Student: The starting design is a nanobody against a DUF3077 domain-containing protein from Pseudomonas.

Target sequence: MNTVESIADDGIEHARYCTEQARWLNALGTSICDALVGGKASPDIRADRAKELASLICYLAHNLIHYSESRASEMEKELAAL

Starting nanobody: ELQLVESGGGLVQAGGSLTVSCAASGRGFSKSSLAWSRQAPGKERELVAGITASGITNYADTVKGRFTISRDNAKNTLYLQMNSLKPEDTAMYYCAAILYDDDSPYGFNDYWGQGTQVTVSG

This is the structural model for those sequences.
């Protein structure tokens, strides 16, 4: 059932998924920079907005770590079974 | 600390609209960042939309212009308005609440719902 080609295709799909997660991290990081760069809001309010955005970054990163570790484990099992 | 329950999923035809909701109980909703994620069969769970405590929103490119995330802190409820639905939007939709926590190894604690199924036919 599984072939080296099918396992490689799964790895390519996972790499593209990681790219999309990285685009989210970049967008959220840019939003933090924007929140900290002045405007009418007080420094305390801007710091709170940056903390809120950082928590979304940590959430995304946490999910990416767990999912990537799980995917790596599954691909190792599939390769061992060939 | 927070308990989250999604609702509003169902079957809808392509091009249609649907709103999913996430009701929270417990403490911390108004100070949390909130997110909708989705997982289709055989696919990775992906972040769809996020909204901060102060109302800053972000969207996945695949849903921009079609989906709107919103929150009602008085009702402790998170919403996702989904318009112009496509079969590719078929997935289990999960809400999450994310709170900053200095004591956490990741700097946050997260709370999840059980999901609500959205199926787009056509």
């Amino acid at each position: 059932m599984n072939t080296v080609e099918s396992i490689a295709d799964d790895g390519i799909e996972h790499a593209r998924y990681c790219t999309e997660q990285a685009r989210w991290l970049n967008a959220l990081g840019t939003s933090i920079c924007d929140a900290l760069v002045g405007g009418k809001a007080s420094p305390d309010i801007r710091a709170d907005r940056a903390k809120e955005l950082a928590s979304l970054i940590c959430y995304l990163a946490h999910n990416l770590i767990h999912y990537s570790e799980s995917r790596a484990s599954e691909m190792e099992k599939e390769l061992a079974a060939l | 600390e927070l308990q989250l329950v999604e609702s509003g999923g169902g079957l809808v035809q392509a091009g249609g609209s649907l709103t999913v909701s996430c009701a929270a109980s417990g403490r911390g909703f108004s100070k949390s960042s909130l997110a909708w994620s989705r997982q289709a069969p055989g696919k990775e769970r992906e972040l769809v939309a996020g909204i901060t405590a102060s109302g800053i929103t972000n969207y996945a490119d695949t849903v921009k212009g079609r989906f709107t995330i919103s929150r009602d802190n008085a009702k402790n409820t998170l919403y996702l308005q989904m318009n112009s639905l496509k079969p590719e939007d078929t997935a289990m939709y999960y809400c999450a609440a994310i709170l900053y926590d200095d004591d956490s190894p990741y700097g946050f604690n997260d709370y999840w719902g059980q999901g609500t199924q959205v199926t787009v036919s056509g």

Numbering runs sequentially along each chain, without an antibody scheme. How does the nanobody sit?

Tutor: All structures and binding effects here are computed predictions, not measurements. The nanobody lies against the target's helices. In CDR1, its S33 hydrogen bonds to target S55 and the backbone of target E52. In CDR2, T52, A53 and S54 gather around that glutamate, while N58 meets target W24 and L28. CDR3 covers target S55, C58, Y59 and H62, and the framework reaches target Y17, W24, L60 and Y67.

Student: With that as the template, what does the binder mutation T52R do?

Tutor: It is predicted to be very damaging. The threonine hydrogen bonds to target E52 and rests against L53. The arginine design has no reliable placement, so I can only infer that its length outweighs any attraction to the glutamate.

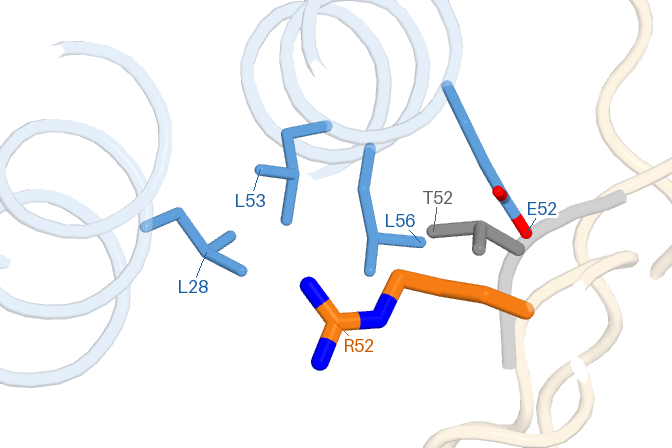
T52R, with the old side chain gray, the new one orange, and target L28, E52, L53 and L56 blue. In every panel, a dashed line is a polar contact in that particular model; the text goes by what most predictions agree on, which may be fewer bonds.

Student: What about A53Y/Y106L?

Tutor: That design comes out behind in the prediction. In the template, A53 touches target E52 and Y106 touches target H62. The new contacts are uncertain, and neither mutation can be blamed alone.

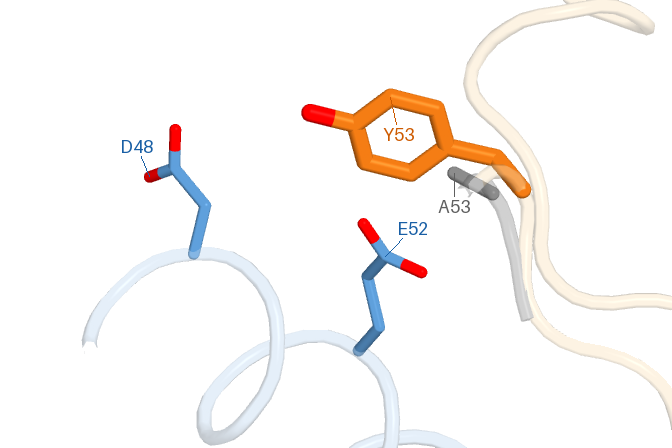
A53Y beside target D48 and E52.

Student: And T52Q?

Tutor: The calculation strongly disfavors it. Glutamine can hydrogen bond, as threonine does with target E52, but no dependable arrangement emerges. Like arginine, it may be too long here.

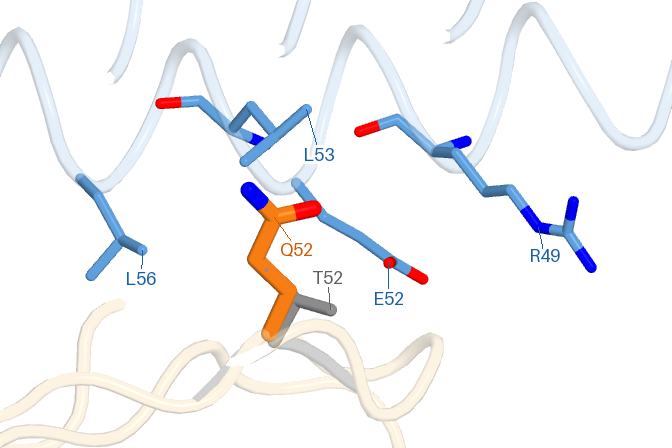
T52Q laid onto the template's pose, with target R49, E52, L53 and L56.

Student: How does S54N fare?

Tutor: It is predicted to be harmful. The serine hydrogen bonds to target E52 through both backbone and hydroxyl. The asparagine's placement is unclear, but a larger amide may not reproduce that geometry.

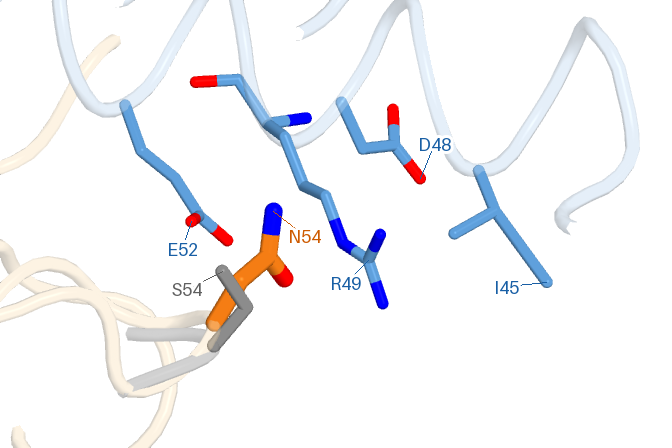
S54N laid onto the template's pose, near target D48, R49 and E52.

Student: What happens with S54R/Y106R?

Tutor: This pair falls behind in the prediction. It removes the hydroxyl bonded to target E52 and the ring against target H62, and where the arginines would go is unresolved.

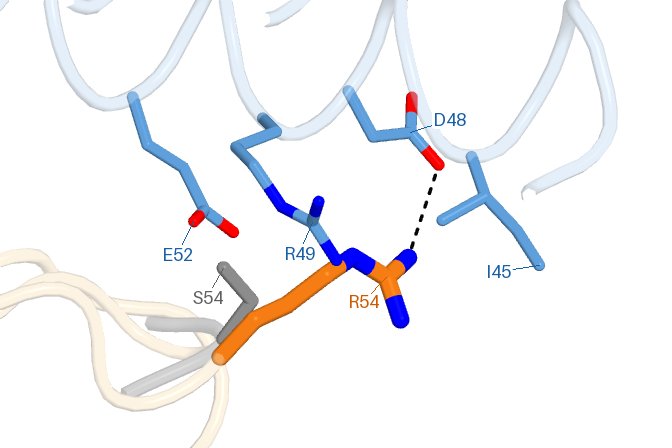
S54R with target I45, D48, R49 and E52.

Student: And S33F/D110S?

Tutor: It is predicted to be severely harmful. Binder S33 sits among target E52, S55 and L56, whereas binder D110 only grazes target Y59. Phenylalanine could crowd the serine's site, though the model is uncertain and the mutations aren't separated.

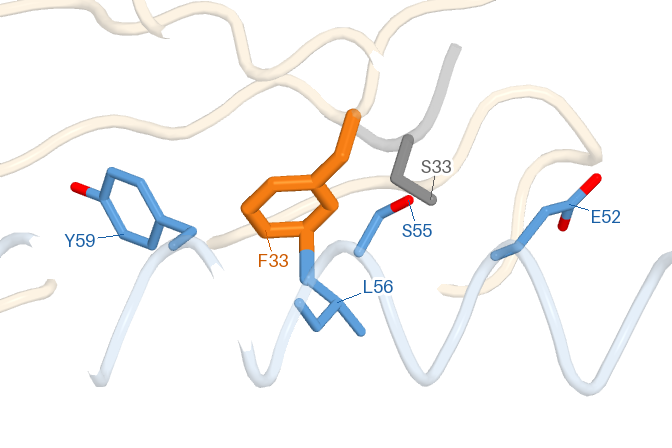
S33F among target E52, S55, L56 and Y59.

Student: What does S54Q/I98N give?

Tutor: A design that comes out far behind in the prediction, with no trustworthy fit. Besides replacing the serine that bonds to target E52, it puts a polar amide where isoleucine lies against target S55 and Y59. Either could be costly.

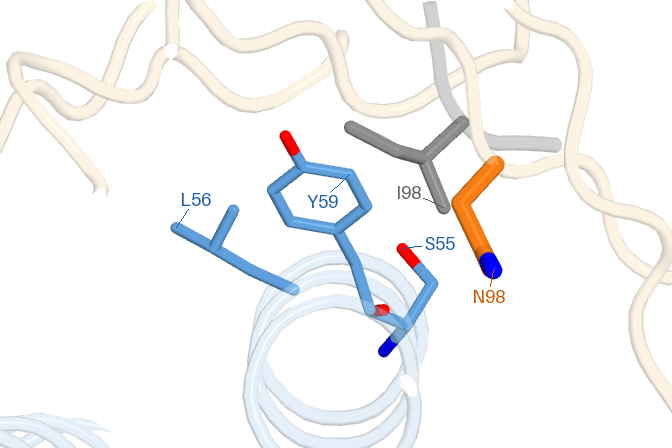
I98N with target S55, L56 and Y59.

Student: How about G55D/Y100F?

Tutor: It comes out ahead in the prediction and becomes the template. Binder position 55 has no stable target contact before or after. Y100 has none either, but F100 settles against target K51, whose long hydrocarbon stem can suit a nonpolar ring. That may contribute, although the credit belongs to the pair.

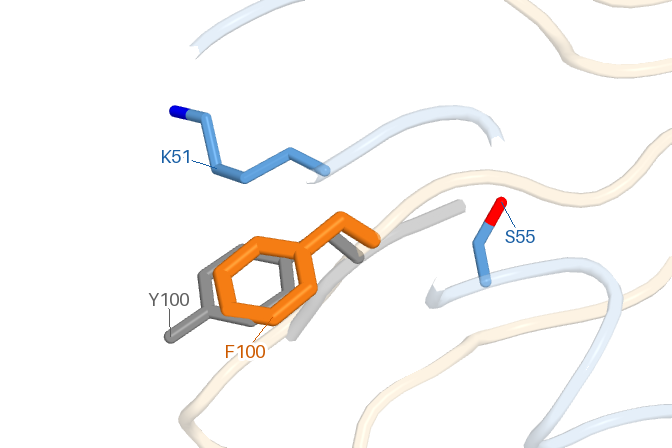
Y100F beside target K51 and S55.

Student: What does D110F do?

Tutor: It is predicted to be advantageous and is carried forward. The aspartate contacts target Y59, while phenylalanine spans target C58, Y59 and H62, a patch that probably suits a ring better than a charge. Elsewhere, binder A35 now touches target Y59, and binder S37 and R45 gain hydrogen bonds to target Y59 and Y67 respectively. Binder Y106 and F108 leave target H62, and F108 also leaves target Y59.

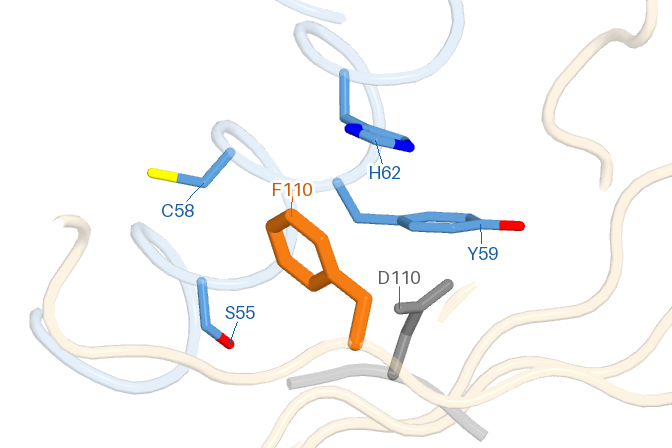
D110F with target S55, C58, Y59 and H62.

Student: And A35I/F110Y?

Tutor: The calculation disfavors it. Isoleucine touches target Y59 as alanine does, but the new tyrosine keeps only that same partner, losing target C58 and H62. Hydrogen bonds shift too: some form, while those from binder S33 to target S55 and binder S37 to target Y59 disappear. Extra bulk at either position may disturb the fit.

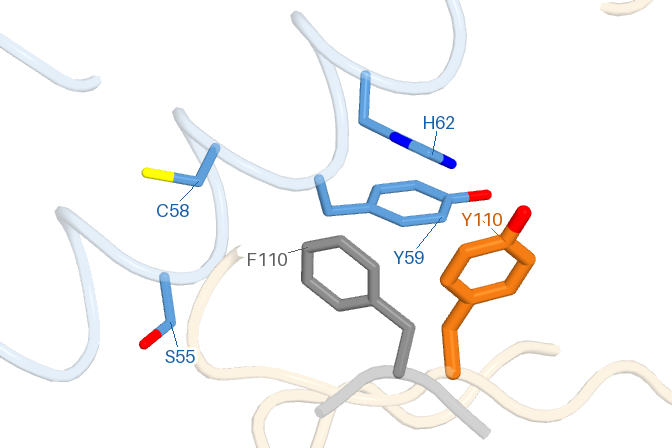
F110Y with target S55, C58, Y59 and H62.

Student: What about Y59G/F110L in the binder?

Tutor: That is predicted to be highly damaging, and its arrangement is unclear. Leucine removes the ring covering target C58, Y59 and H62. The binder's own Y59 only brushes target W24, but glycine there might loosen the nanobody's fold.

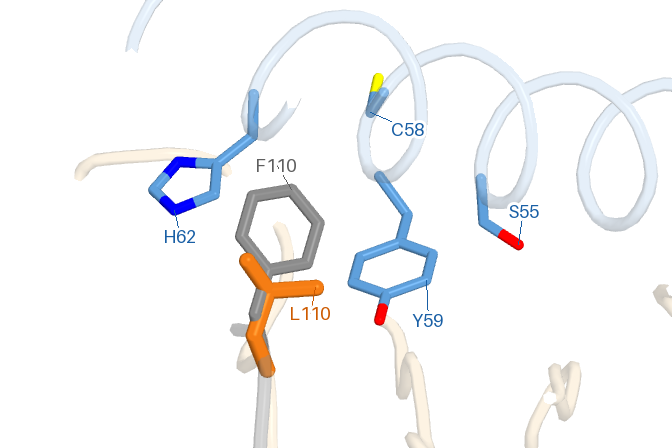
F110L with target S55, C58, Y59 and H62.

Student: How does F108V compare?

Tutor: It is favored by the calculation and joins the template. Phenylalanine lies against target S55 and C58, which valine only skims, so the contacts don't explain the gain.

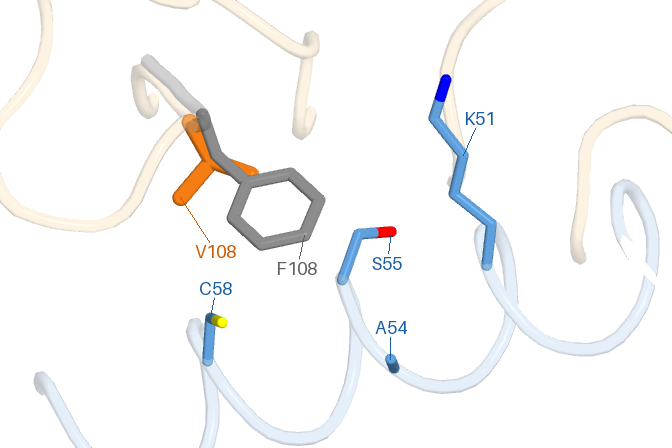
F108V near target K51, A54, S55 and C58.

Student: And L34M?

Tutor: It lands far behind in the prediction. Either side chain hardly reaches target L56, yet hydrogen bonds vanish from binder Q39, L47 and N58 to target Y67, W24 and S31 respectively. Position 34 usually faces a nanobody's core, so the effect may be indirect.

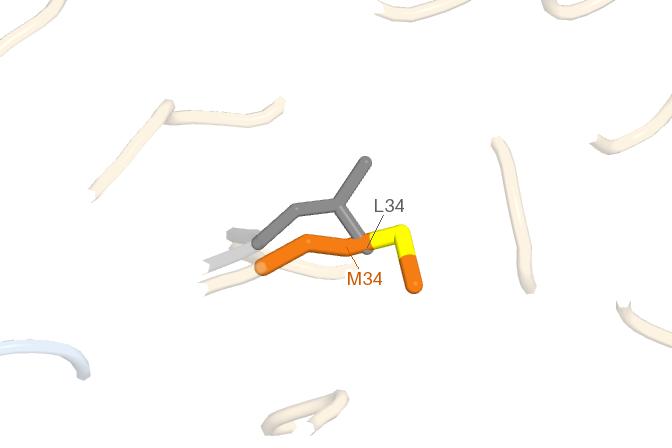
L34M, with no target residue close enough to be drawn.

Student: What comes of S33Y/Y59V?

Tutor: The calculation heavily disfavors it and leaves its placement in doubt. A large ring replaces the serine bonded to target E52 and S55, and the binder loses its tyrosine near target W24. Their shares can't be separated.

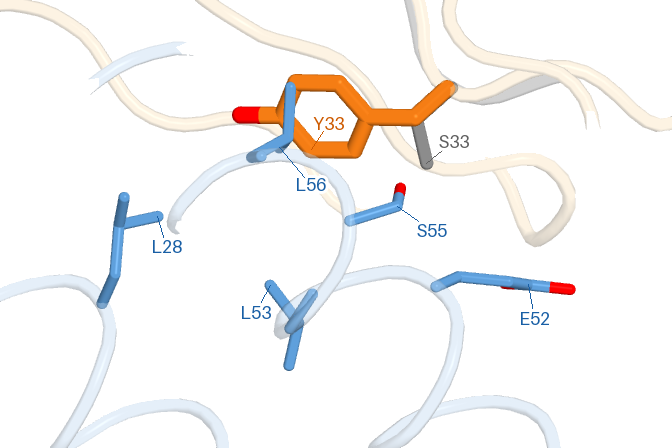
S33Y laid onto the template's pose, with target E52, L53, S55 and L56.

Student: And A53R/Y59N?

Tutor: It is predicted to be very harmful. Arginine keeps alanine's contact with target E52 and adds salt bridges to target D48 and E52. Binder S33 also gains a hydrogen bond to E52, but binder S54 loses its own. The asparagine, like the tyrosine, scarcely meets target W24. Disturbing S54 or removing that tyrosine may cost more than the salt bridges offer.

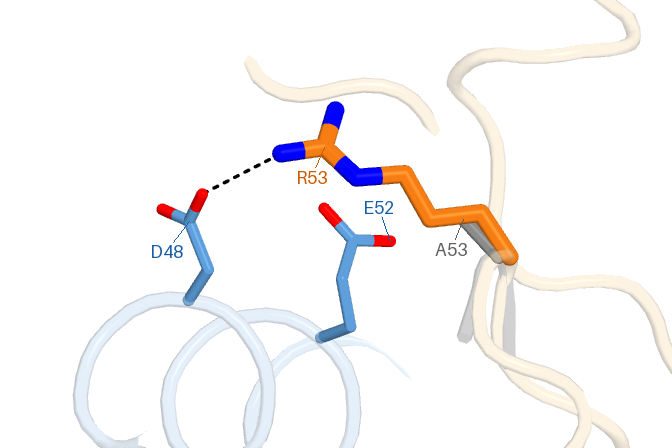
A53R beside target D48 and E52.

Student: What does I98Y do?

Tutor: It puts the design far behind in the prediction. Isoleucine fits against target S55 and Y59. Tyrosine yields no convincing complex, perhaps because its ring needs more room.

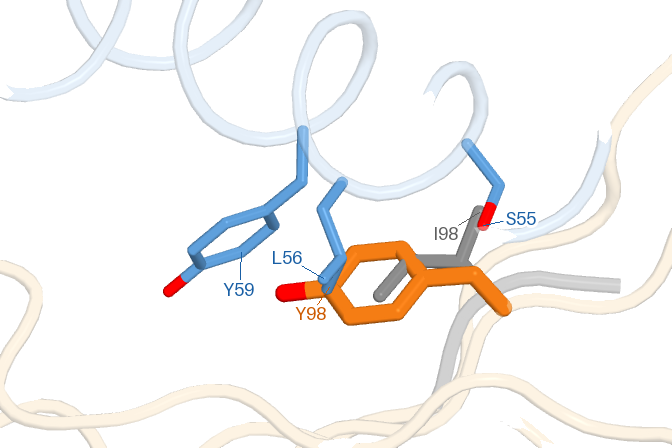
I98Y with target S55, L56 and Y59.

Student: How about A53R/F100L?

Tutor: This pair is strongly disfavored by the calculation. It replaces the alanine against target E52 and the ring that now meets target K51 and S55. Without a reliable structure, the cause stays open.

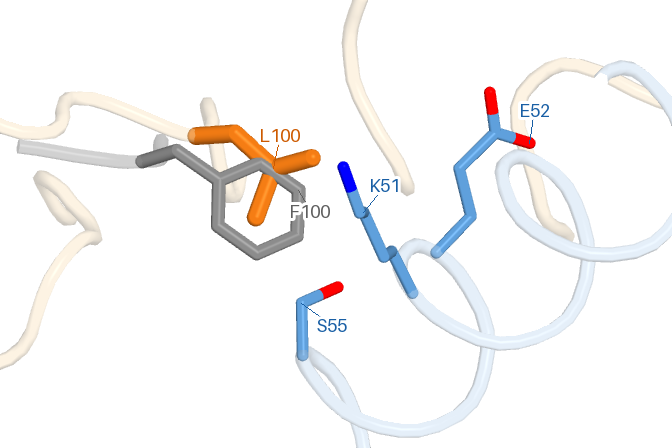
F100L near target K51, E52 and S55.

Student: And S33Q?

Tutor: It is predicted to be badly damaging, with no settled placement. Polarity alone seems insufficient: serine's short reach probably lets it bond to target S55 and the E52 backbone while fitting beside L56.

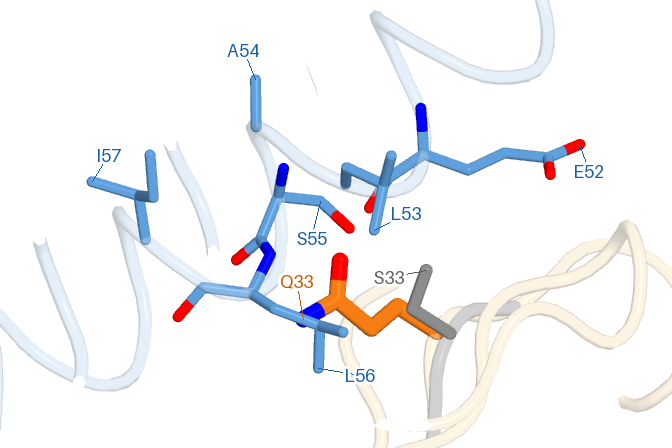
S33Q laid onto the template's pose, with target E52 through I57.

Student: What happens with N58L?

Tutor: It is predicted to be helpful and is kept. Asparagine touches target W24 and L28 and hydrogen bonds to target S31. Leucine gives up that bond, keeps the other contacts and adds target A27. This hydrophobic patch apparently rewards a nonpolar side chain more than the hydrogen bond.

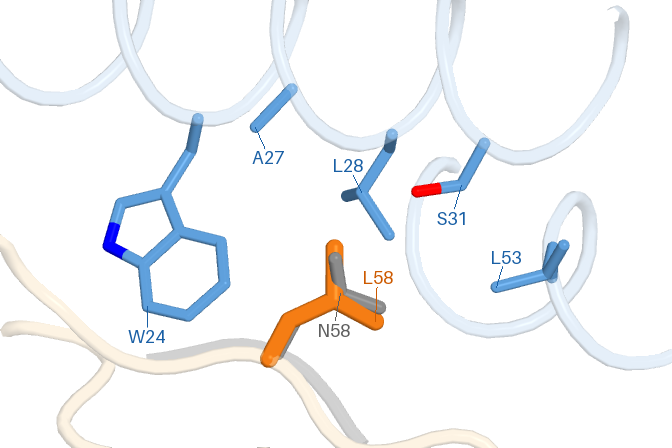
N58L among target W24, A27, L28 and S31.

Student: Which design is best overall?

Tutor: The one carrying G55D/N58L/Y100F/F108V/D110F. It comes out far ahead of the start in the prediction, and its interface is modelled with confidence.

Final sequence: ELQLVESGGGLVQAGGSLTVSCAASGRGFSKSSLAWSRQAPGKERELVAGITASDITLYADTVKGRFTISRDNAKNTLYLQMNSLKPEDTAMYYCAAILFDDDSPYGVNFYWGQGTQVTVSG

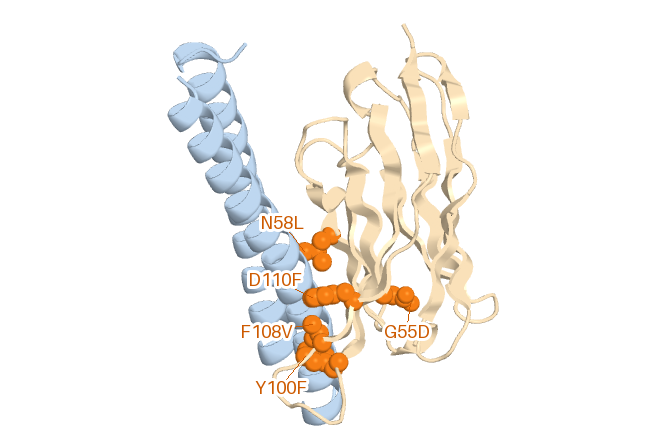
The final complex, with the target pale blue, the binder pale orange and side chains that differ from the start as orange spheres.

Student: So what does this target want from a binder?

Tutor: The predictions favor nonpolar side chains on two patches: binder L58 against target W24, A27 and L28, and binder F110 against target C58, Y59 and H62. Nearby, they favor keeping the binder's I98 and having valine rather than phenylalanine at 108. Binder F100 covers target K51 and S55, though its benefit is seen only together with G55D.

Around target E52, they favor small residues: binder S33 and S54 for hydrogen bonds, with T52 and probably A53 for a close fit. The framework contributes too in the model, with S37 bonding to target Y59, Q39 bonding to target Y67, E44 pairing with target R71 and L47 lying against target W24.

The predictions argue against longer side chains at binder 33, 52 and 54, even polar ones, and against tyrosine at 98 or methionine at 34. The binder's Y59 is probably best retained as well, although it is only ever changed alongside another mutation.